# A nanobody interface with an HflX C-terminal domain-containing protein

The starting design is a 124-residue nanobody that sits against a helix, a strand and the adjoining loops of an HflX C-terminal domain-containing protein from Clupeocephala. All structures and binding effects described here are computed, not measured.

Target sequence: SYEPSEPNSLPISALRGQGLEELKTVVEEAIVRSTGKQVLTLPVDLSSSQLSWLYKEATVQEVDVNPDEGSAVVKVIISAAAYGRYRKMFQLS

Starting nanobody: QVQLVESGGGLVQPGGSLRLSCAASGFTDSIVLMAWFRQAPGKEREGVSWLNVRNGKTTYVDSVKDRFTISRHNANNTVYLQMNMLKPEDTAIYYCAANVVGPGYSDSGSNWYWGQGTQVTVSS

Here is the predicted structure of the unmutated complex.
């Protein structure tokens, strides 16, 4: 065992100097591990129902529109089962 | 359903400014993107600017970047397009559009709802 006063004993306070973005990443990874879902970044065609489907069947975290192509890049938290249905519905490989 | 009504179009000289408004009503909590599109005579309708309603991020095509600003008034579901330094090439019918999830979503059709459009003419 260890004492909190030891430098090698690094509880949650070790994240203090790394900023909030690193803490957010650690929390997101723990959620993914506990739920069996994965974080994916997927291209979508904005003229299709892909974006709306992902909002319905997954957790959309970010949408970055690519104006030159009528598309977007979407960061999602999605189960393997839902992602399989997505690929089948939109004929993606 | 979502209904969109544009206003603010008109005739302006090159270098001038206009502000378009788009009032959204109905199931507006279902909107995830608001956008402005435009269609010049004889051309296909093209996207101009997008606003992510959930996080406030904005995107522009290169031809209007730094001249046009899309924004939203929090209290009344109104989206604006401020158009500065207007050029004859900006002449078009401008359409407000919304991408929707939940009530009003259709698996078999377009997930975009459209206003009727407002004419912008840039001419000396």
């Amino acid at each position: 065992s260890y004492e909190p006063s030891e430098p090698n004993s690094l509880p949650i306070s070790a994240l203090r100097g790394q900023g909030l973005e690193e803490l957010k990443t650690v929390v997101e990874e723990a959620i993914v591990r506990s739920t069996g879902k994965q974080v994916l970044t997927l291209p979508v065609d904005l003229s299709s129902s892909q974006l709306s489907w992902l909002y319905k069947e997954a957790t959309v975290q970010e949408v970055d529109v690519n104006p030159d192509e009528g598309s977007a890049v979407v960061k999602v938290i999605i189960s393997a089962a839902a992602y399989g249905r997505y690929r089948k519905m939109f004929q993606l490989s | 359903q979502v209904q969109l009504v544009e206003s603010g179009g008109g005739l302006v000289q090159p270098g001038g400014s206009l502000r378009l408004s788009c009032a959204a009503s109905g199931f507006t909590d279902s909107i995830v993107l608001m956008a402005w599109f435009r269609q010049a005579p004889g051309k296909e309708r093209e996207g101009v600017s997008w606003l992510n309603v959930r996080n406030g991020k904005t995107t522009y095509v290169d031809s209007v970047k730094d001249r046009f600003t899309i924004s939203r008034h929090n209290a009344n579901n109104t989206v604006y397009l401020q158009m500065n330094m207007l050029k004859p090439e900006d002449t078009a019918i401008y359409y407000c559009a919304a991408n929707v999830v939940g009530p009003g979503y259709s698996d078999s059709g377009s997930n975009w709802y459209w206003g009727q459009g407002t004419q912008v003419t840039v001419s000396s």

Numbering is sequential along each chain, not by an antibody scheme. On the target helix, binder V32 and V101 rest against Y55, while binder V101 and N111 contact S52. Binder W112 lies against target L46 and hydrogen-bonds to its backbone. In CDR2, W50 and T59 cover target V65 and P67, and K57 forms a salt bridge with target D64. Framework D62 lies near the like-charged target D68.

Each variant is built on and compared with the best design so far, called the reference.

## CDR3 and the start of the target helix

Once N111D is made, the binder is predicted to grip the target more loosely than the reference does. The aspartate keeps the contact with target S52, adds a hydrogen bond to it and reaches target S49, which also bonds to the backbone of binder S106. These gains do not explain the loss, though partly burying a charge may cost more than they return. N111 stays.

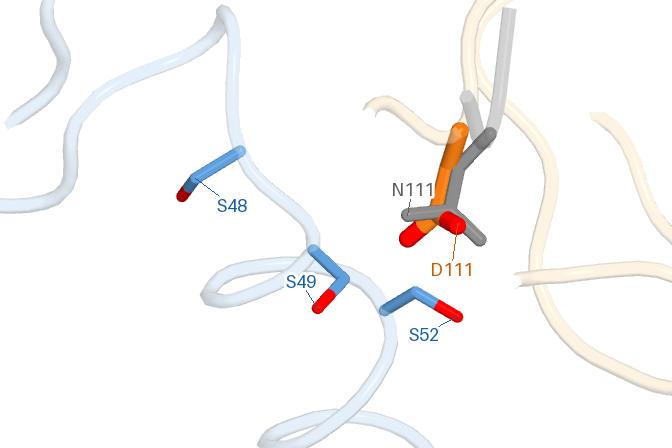
N111D is shown near target S48, S49 and S52, with the old side chain gray, the new one orange and target residues blue. These views use one predicted model apiece and draw its polar contacts as dashes; some don't hold up in repeat predictions, and the text doesn't count them.

With N99Y, the modelled binder appears to bind far more tightly. The asparagine only grazes target L46 and L51, whereas the tyrosine lies against target L51 and S52 and hydrogen-bonds to the backbone of S48 and S52. Its ring probably fills space while carrying a hydroxyl to the start of the helix. Although binder N111 loses its packing against target S52, this variant becomes the reference.

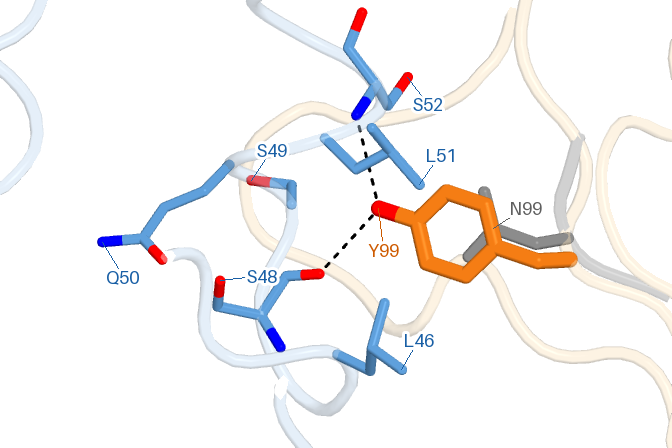
N99Y is shown with target L46 and S48 through S52.

## The CDR loops along the helix and strand

The S30G/Y105G variant, set against the reference, is predicted to be a roughly equivalent binder. Neither CDR1 position 30 nor CDR3 position 105 has a lasting target contact before or after, which may explain why their side chains are dispensable here. The mutations are not kept.

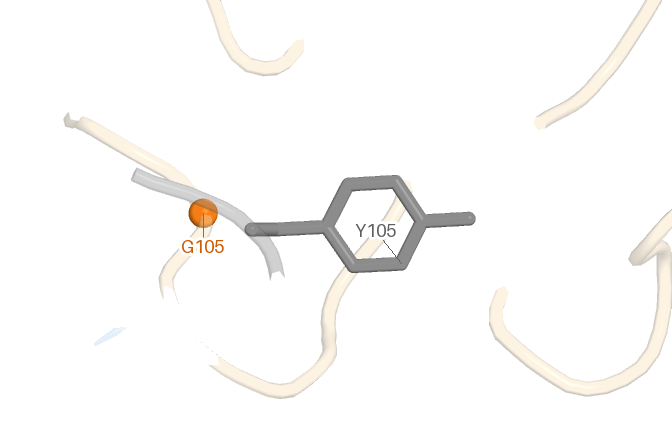
Y105G is shown, with no target residue near enough to draw.

Applied to the reference, L33N/T59D strongly disfavors predicted binding. In the reference, binder L33 contacts target L46 and V65, and binder T59 contacts target V65 and P67. The variant cannot be placed reliably and is dropped. An amide and a carboxylate plausibly suit this nonpolar surface poorly, but their effects cannot be separated.

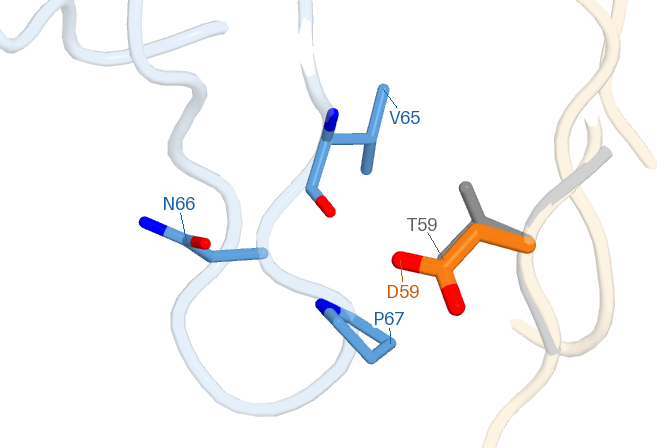
T59D is overlaid on the earlier pose beside target V65, N66 and P67.

When L33Y/V101L is introduced, the computed complex is far weaker. Both binder side chains grow, one at target L46 and V65 and the other at target S52 and Y55. Crowding is a possible cause, but there is no dependable pose in which to check it. The reference stands.

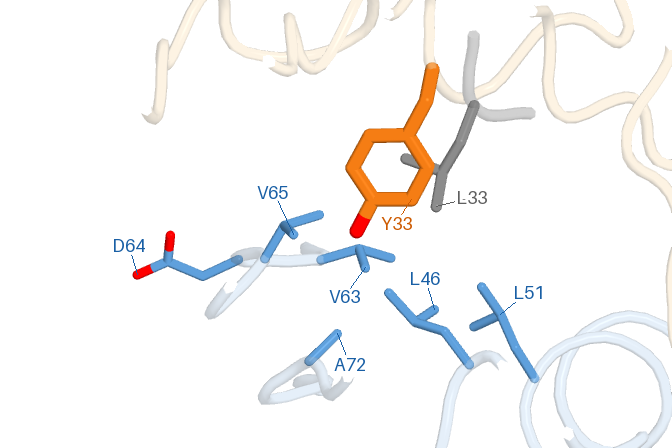
L33Y is shown with target L46, L51, V63, D64, V65 and A72.

Once D107F/G109D is made, the binder is expected to grip far more loosely. Both original CDR3 residues lightly touch target S49. In the variant the binder shifts, leaving F107 grazing target L23 and V27 and D109 without a steady partner. Binder L33 loses its packing against target L46 and V65, and binder N52 loses its hydrogen bond to the backbone of target V63. The pair seems to disturb the whole arrangement and is discarded.

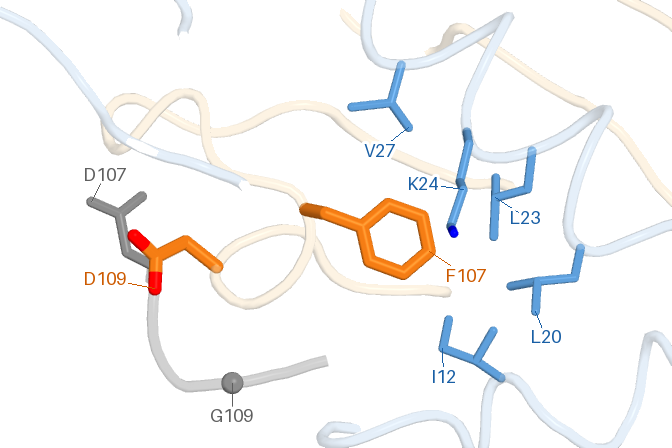
D107F/G109D is shown near target I12, L20, L23, K24 and V27, with the old binder overlaid on the new pose.

With D107S, the modelled binder appears to bind about as tightly as the reference. Serine gives up only a marginal contact with target S49, suggesting that the charge contributes little in this design. D107 is retained.

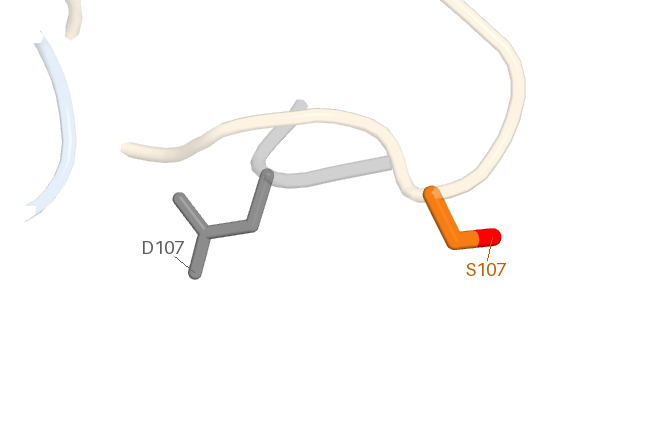
D107S is shown with the old binder overlaid on the new pose and no target residue near enough to draw.

The T59F/V101Q variant is predicted to be a far weaker binder than the reference. It has no reliable pose and is set aside. Phenylalanine may be too bulky where threonine meets target V65 and P67, or glutamine too long and polar to replace valine against target S52 and Y55.

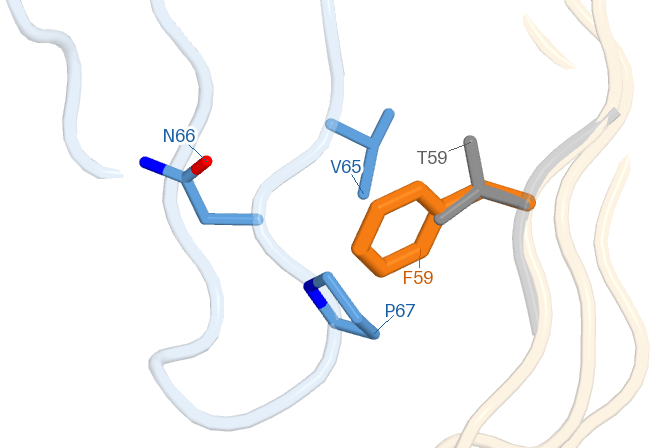
T59F is overlaid on the earlier pose beside target V65, N66 and P67.

## Around target L51 and V63

Applied to the reference, N52D/Y99L strongly disfavors computed binding. Binder D52 loses the asparagine's hydrogen bond to the backbone of target V63. Binder L99 still meets target L51 but lacks the tyrosine's hydrogen bonds and its contact with target S52. Binder V101 gains contact with target K56, while binder L33 and W112 lose packing against target L46, and L33 also against target V65. Losing the tyrosine is a plausible cause, though it is not isolated here. Neither mutation is kept.

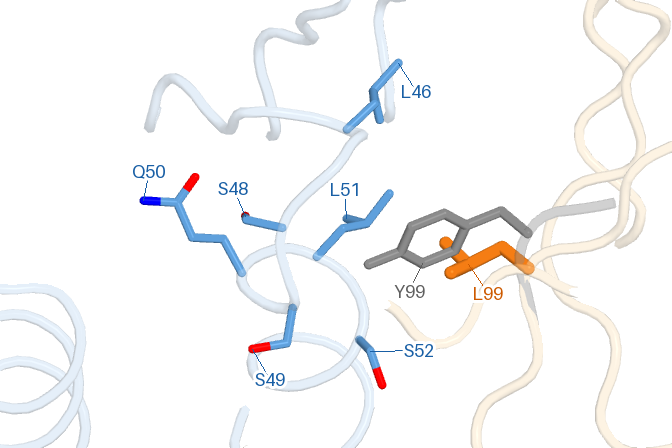
Y99L is shown with target L46 and S48 through S52.

When L33K/Y99F is introduced, the predicted complex is far weaker. Phenylalanine keeps the ring but lacks the hydroxyl for bonding to the backbone of target S48 and S52, and lysine brings a charge toward nonpolar target L46 and V65. Either could explain why the variant finds no dependable pose. The reference is unchanged.

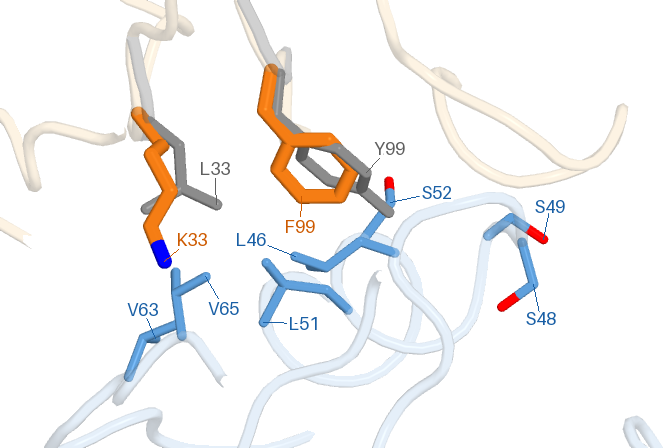
L33K/Y99F is overlaid on the earlier pose among target L46, S48, L51, S52, V63 and V65.

Once N52D/G102Y is made, the binder is predicted to grip more tightly than the reference does. The mutated residues explain little: D52 gives up the backbone hydrogen bond to target V63, and position 102 trades a glancing contact with target S52 for one with target K56. The gain may be indirect. Binder R54 now lies against target Y55 and bonds to the backbone of target V60, and binder V101 reaches target K56, although binder L33 loses its packing against target L46 and V65.

Neither mutation can be credited alone, but the tolerance of D52 here points to Y99L as the likelier liability in N52D/Y99L. Both mutations join N99Y in the new reference.

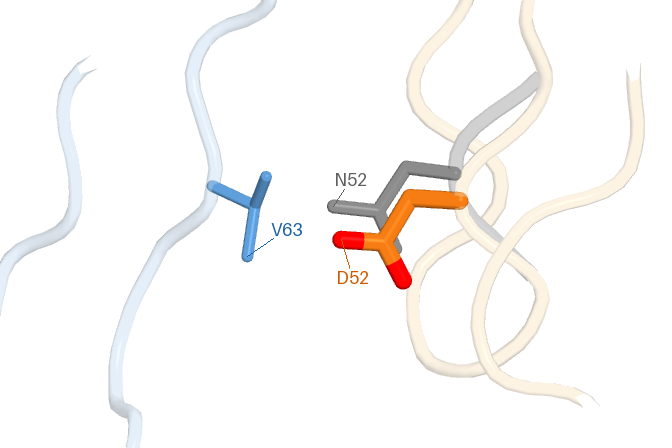
N52D is shown beside target V63.

## CDR3 and the flanking contacts

With L33V/N111D, the modelled binder appears to bind far less tightly. In this reference, binder L33 only brushes target L46 and L51, and binder N111 only brushes target S48, S49 and S52. Such light contacts do not explain why the variant has no reliable pose. N111D is unfavorable alone in the starting design and may contribute again. The pair is dropped.

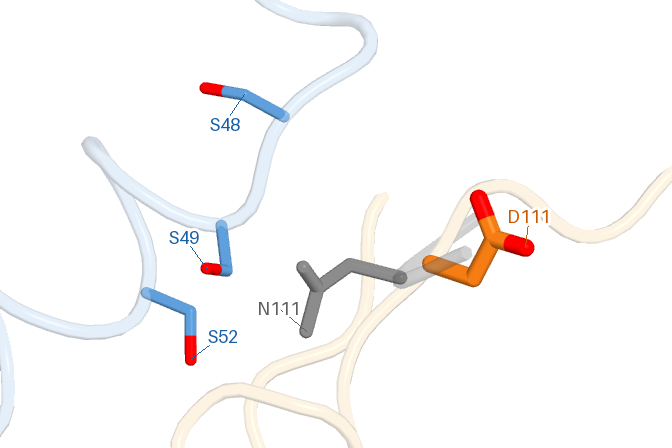
N111D is shown with target S48, S49 and S52.

The Y99Q/S106W variant, set against the reference, is computed to be a far weaker binder. Glutamine can form hydrogen bonds but has no ring to lay against target L51 and S52, while tryptophan adds bulk where serine just reaches target K56. Either change could be responsible. The variant cannot be placed with confidence and is not kept.

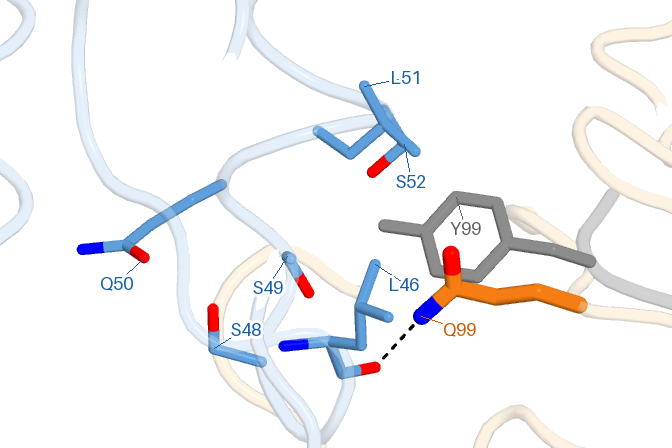
Y99Q is shown with target L46 and S48 through S52.

When T59I/W112Y is introduced, the predicted complex is much weaker. Binder position 59 moves from target V65 and P67 to D64 and V65. Binder Y112 touches target L46 but lacks the tryptophan's hydrogen bond to its backbone. These losses may outweigh any relief from binder D62 no longer lying near target D68. The reference stands.

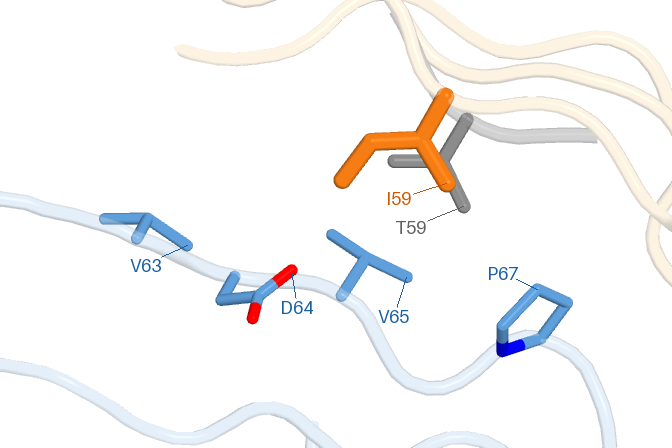
T59I is shown with target V63, D64, V65 and P67.

Applied to the reference, Y99A strongly disfavors predicted binding. Alanine removes both the ring against target L51 and S52 and the hydroxyl that can reach the target backbone, and no reliable pose remains. This single mutation isolates the importance of Y99, which is retained.

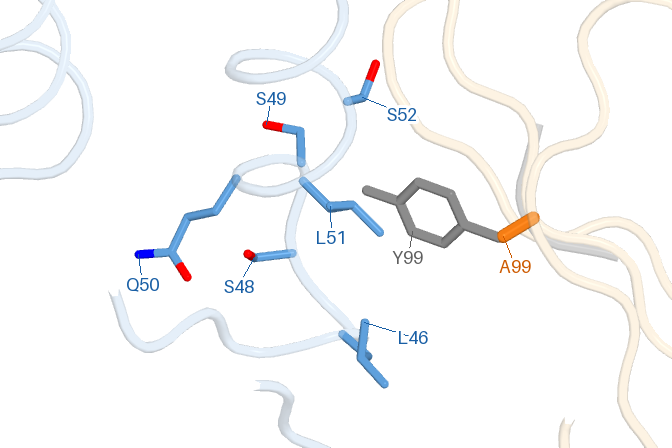
Y99A is overlaid on the earlier pose beside target L46 and S48 through S52.

When R54L/D107K is introduced, the computed complex is far weaker. In this reference, binder R54 engages target Y55 and V60. Binder D107, peripheral when D107S is tested, now rests against target S49, hydrogen-bonds to target S52 and forms a salt bridge with target K56. Lysine would probably repel K56, and leucine lacks arginine's reach and hydrogen-bonding group. The variant has no dependable pose and is discarded.

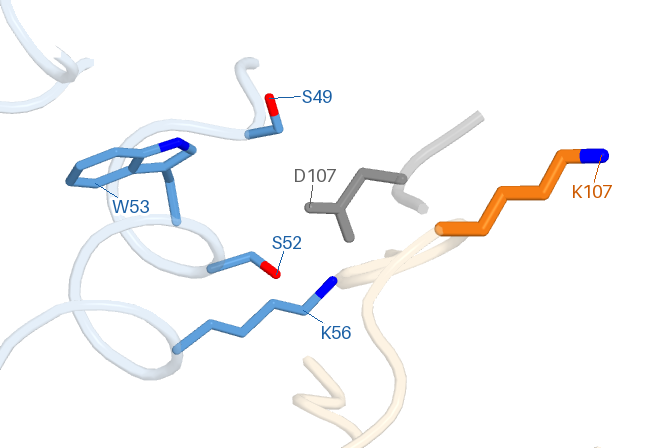
D107K is overlaid on the earlier pose beside target S49, S52, W53 and K56.

## The whole interface

The best design is N52D/N99Y/G102Y. It is predicted to bind far more tightly than the starting nanobody, and its interface is modelled with confidence.

Final nanobody: QVQLVESGGGLVQPGGSLRLSCAASGFTDSIVLMAWFRQAPGKEREGVSWLDVRNGKTTYVDSVKDRFTISRHNANNTVYLQMNMLKPEDTAIYYCAAYVVYPGYSDSGSNWYWGQGTQVTVSS

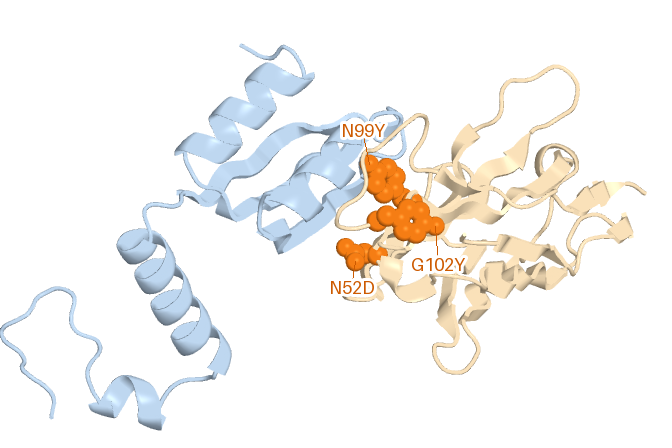
The final complex is shown with the target pale blue, the binder pale orange and the side chains changed by N52D/N99Y/G102Y as orange spheres.

The predictions most clearly favor tyrosine at binder position 99, combining a ring against target L51 and S52 with hydrogen bonds to the backbone of S48 and S52. They also favor D52 and Y102 as a pair in the binder. With that pair, binder R54 spans target Y55 and V60, acidic D107 meets target K56, and the backbone of binder Y105 bonds to the same lysine.

Around these, the favored design keeps compact V32 and V101 against target Y55, W50 and T59 over target V65 and P67, and framework V61 against target P67. Basic K57 pairs with target D64, and W112 bonds to the backbone of target L46. Support for these choices comes from contacts or paired mutations, so it is less direct.

The predictions disfavor replacing Y99 or placing aspartate at binder position 111. Paired mutations also caution against changing L33 or W112, adding bulk or charge at position 59, lengthening V101, and reversing the charge at position 107 while removing R54. Extra contacts alone do not ensure better predicted binding, as N111D shows.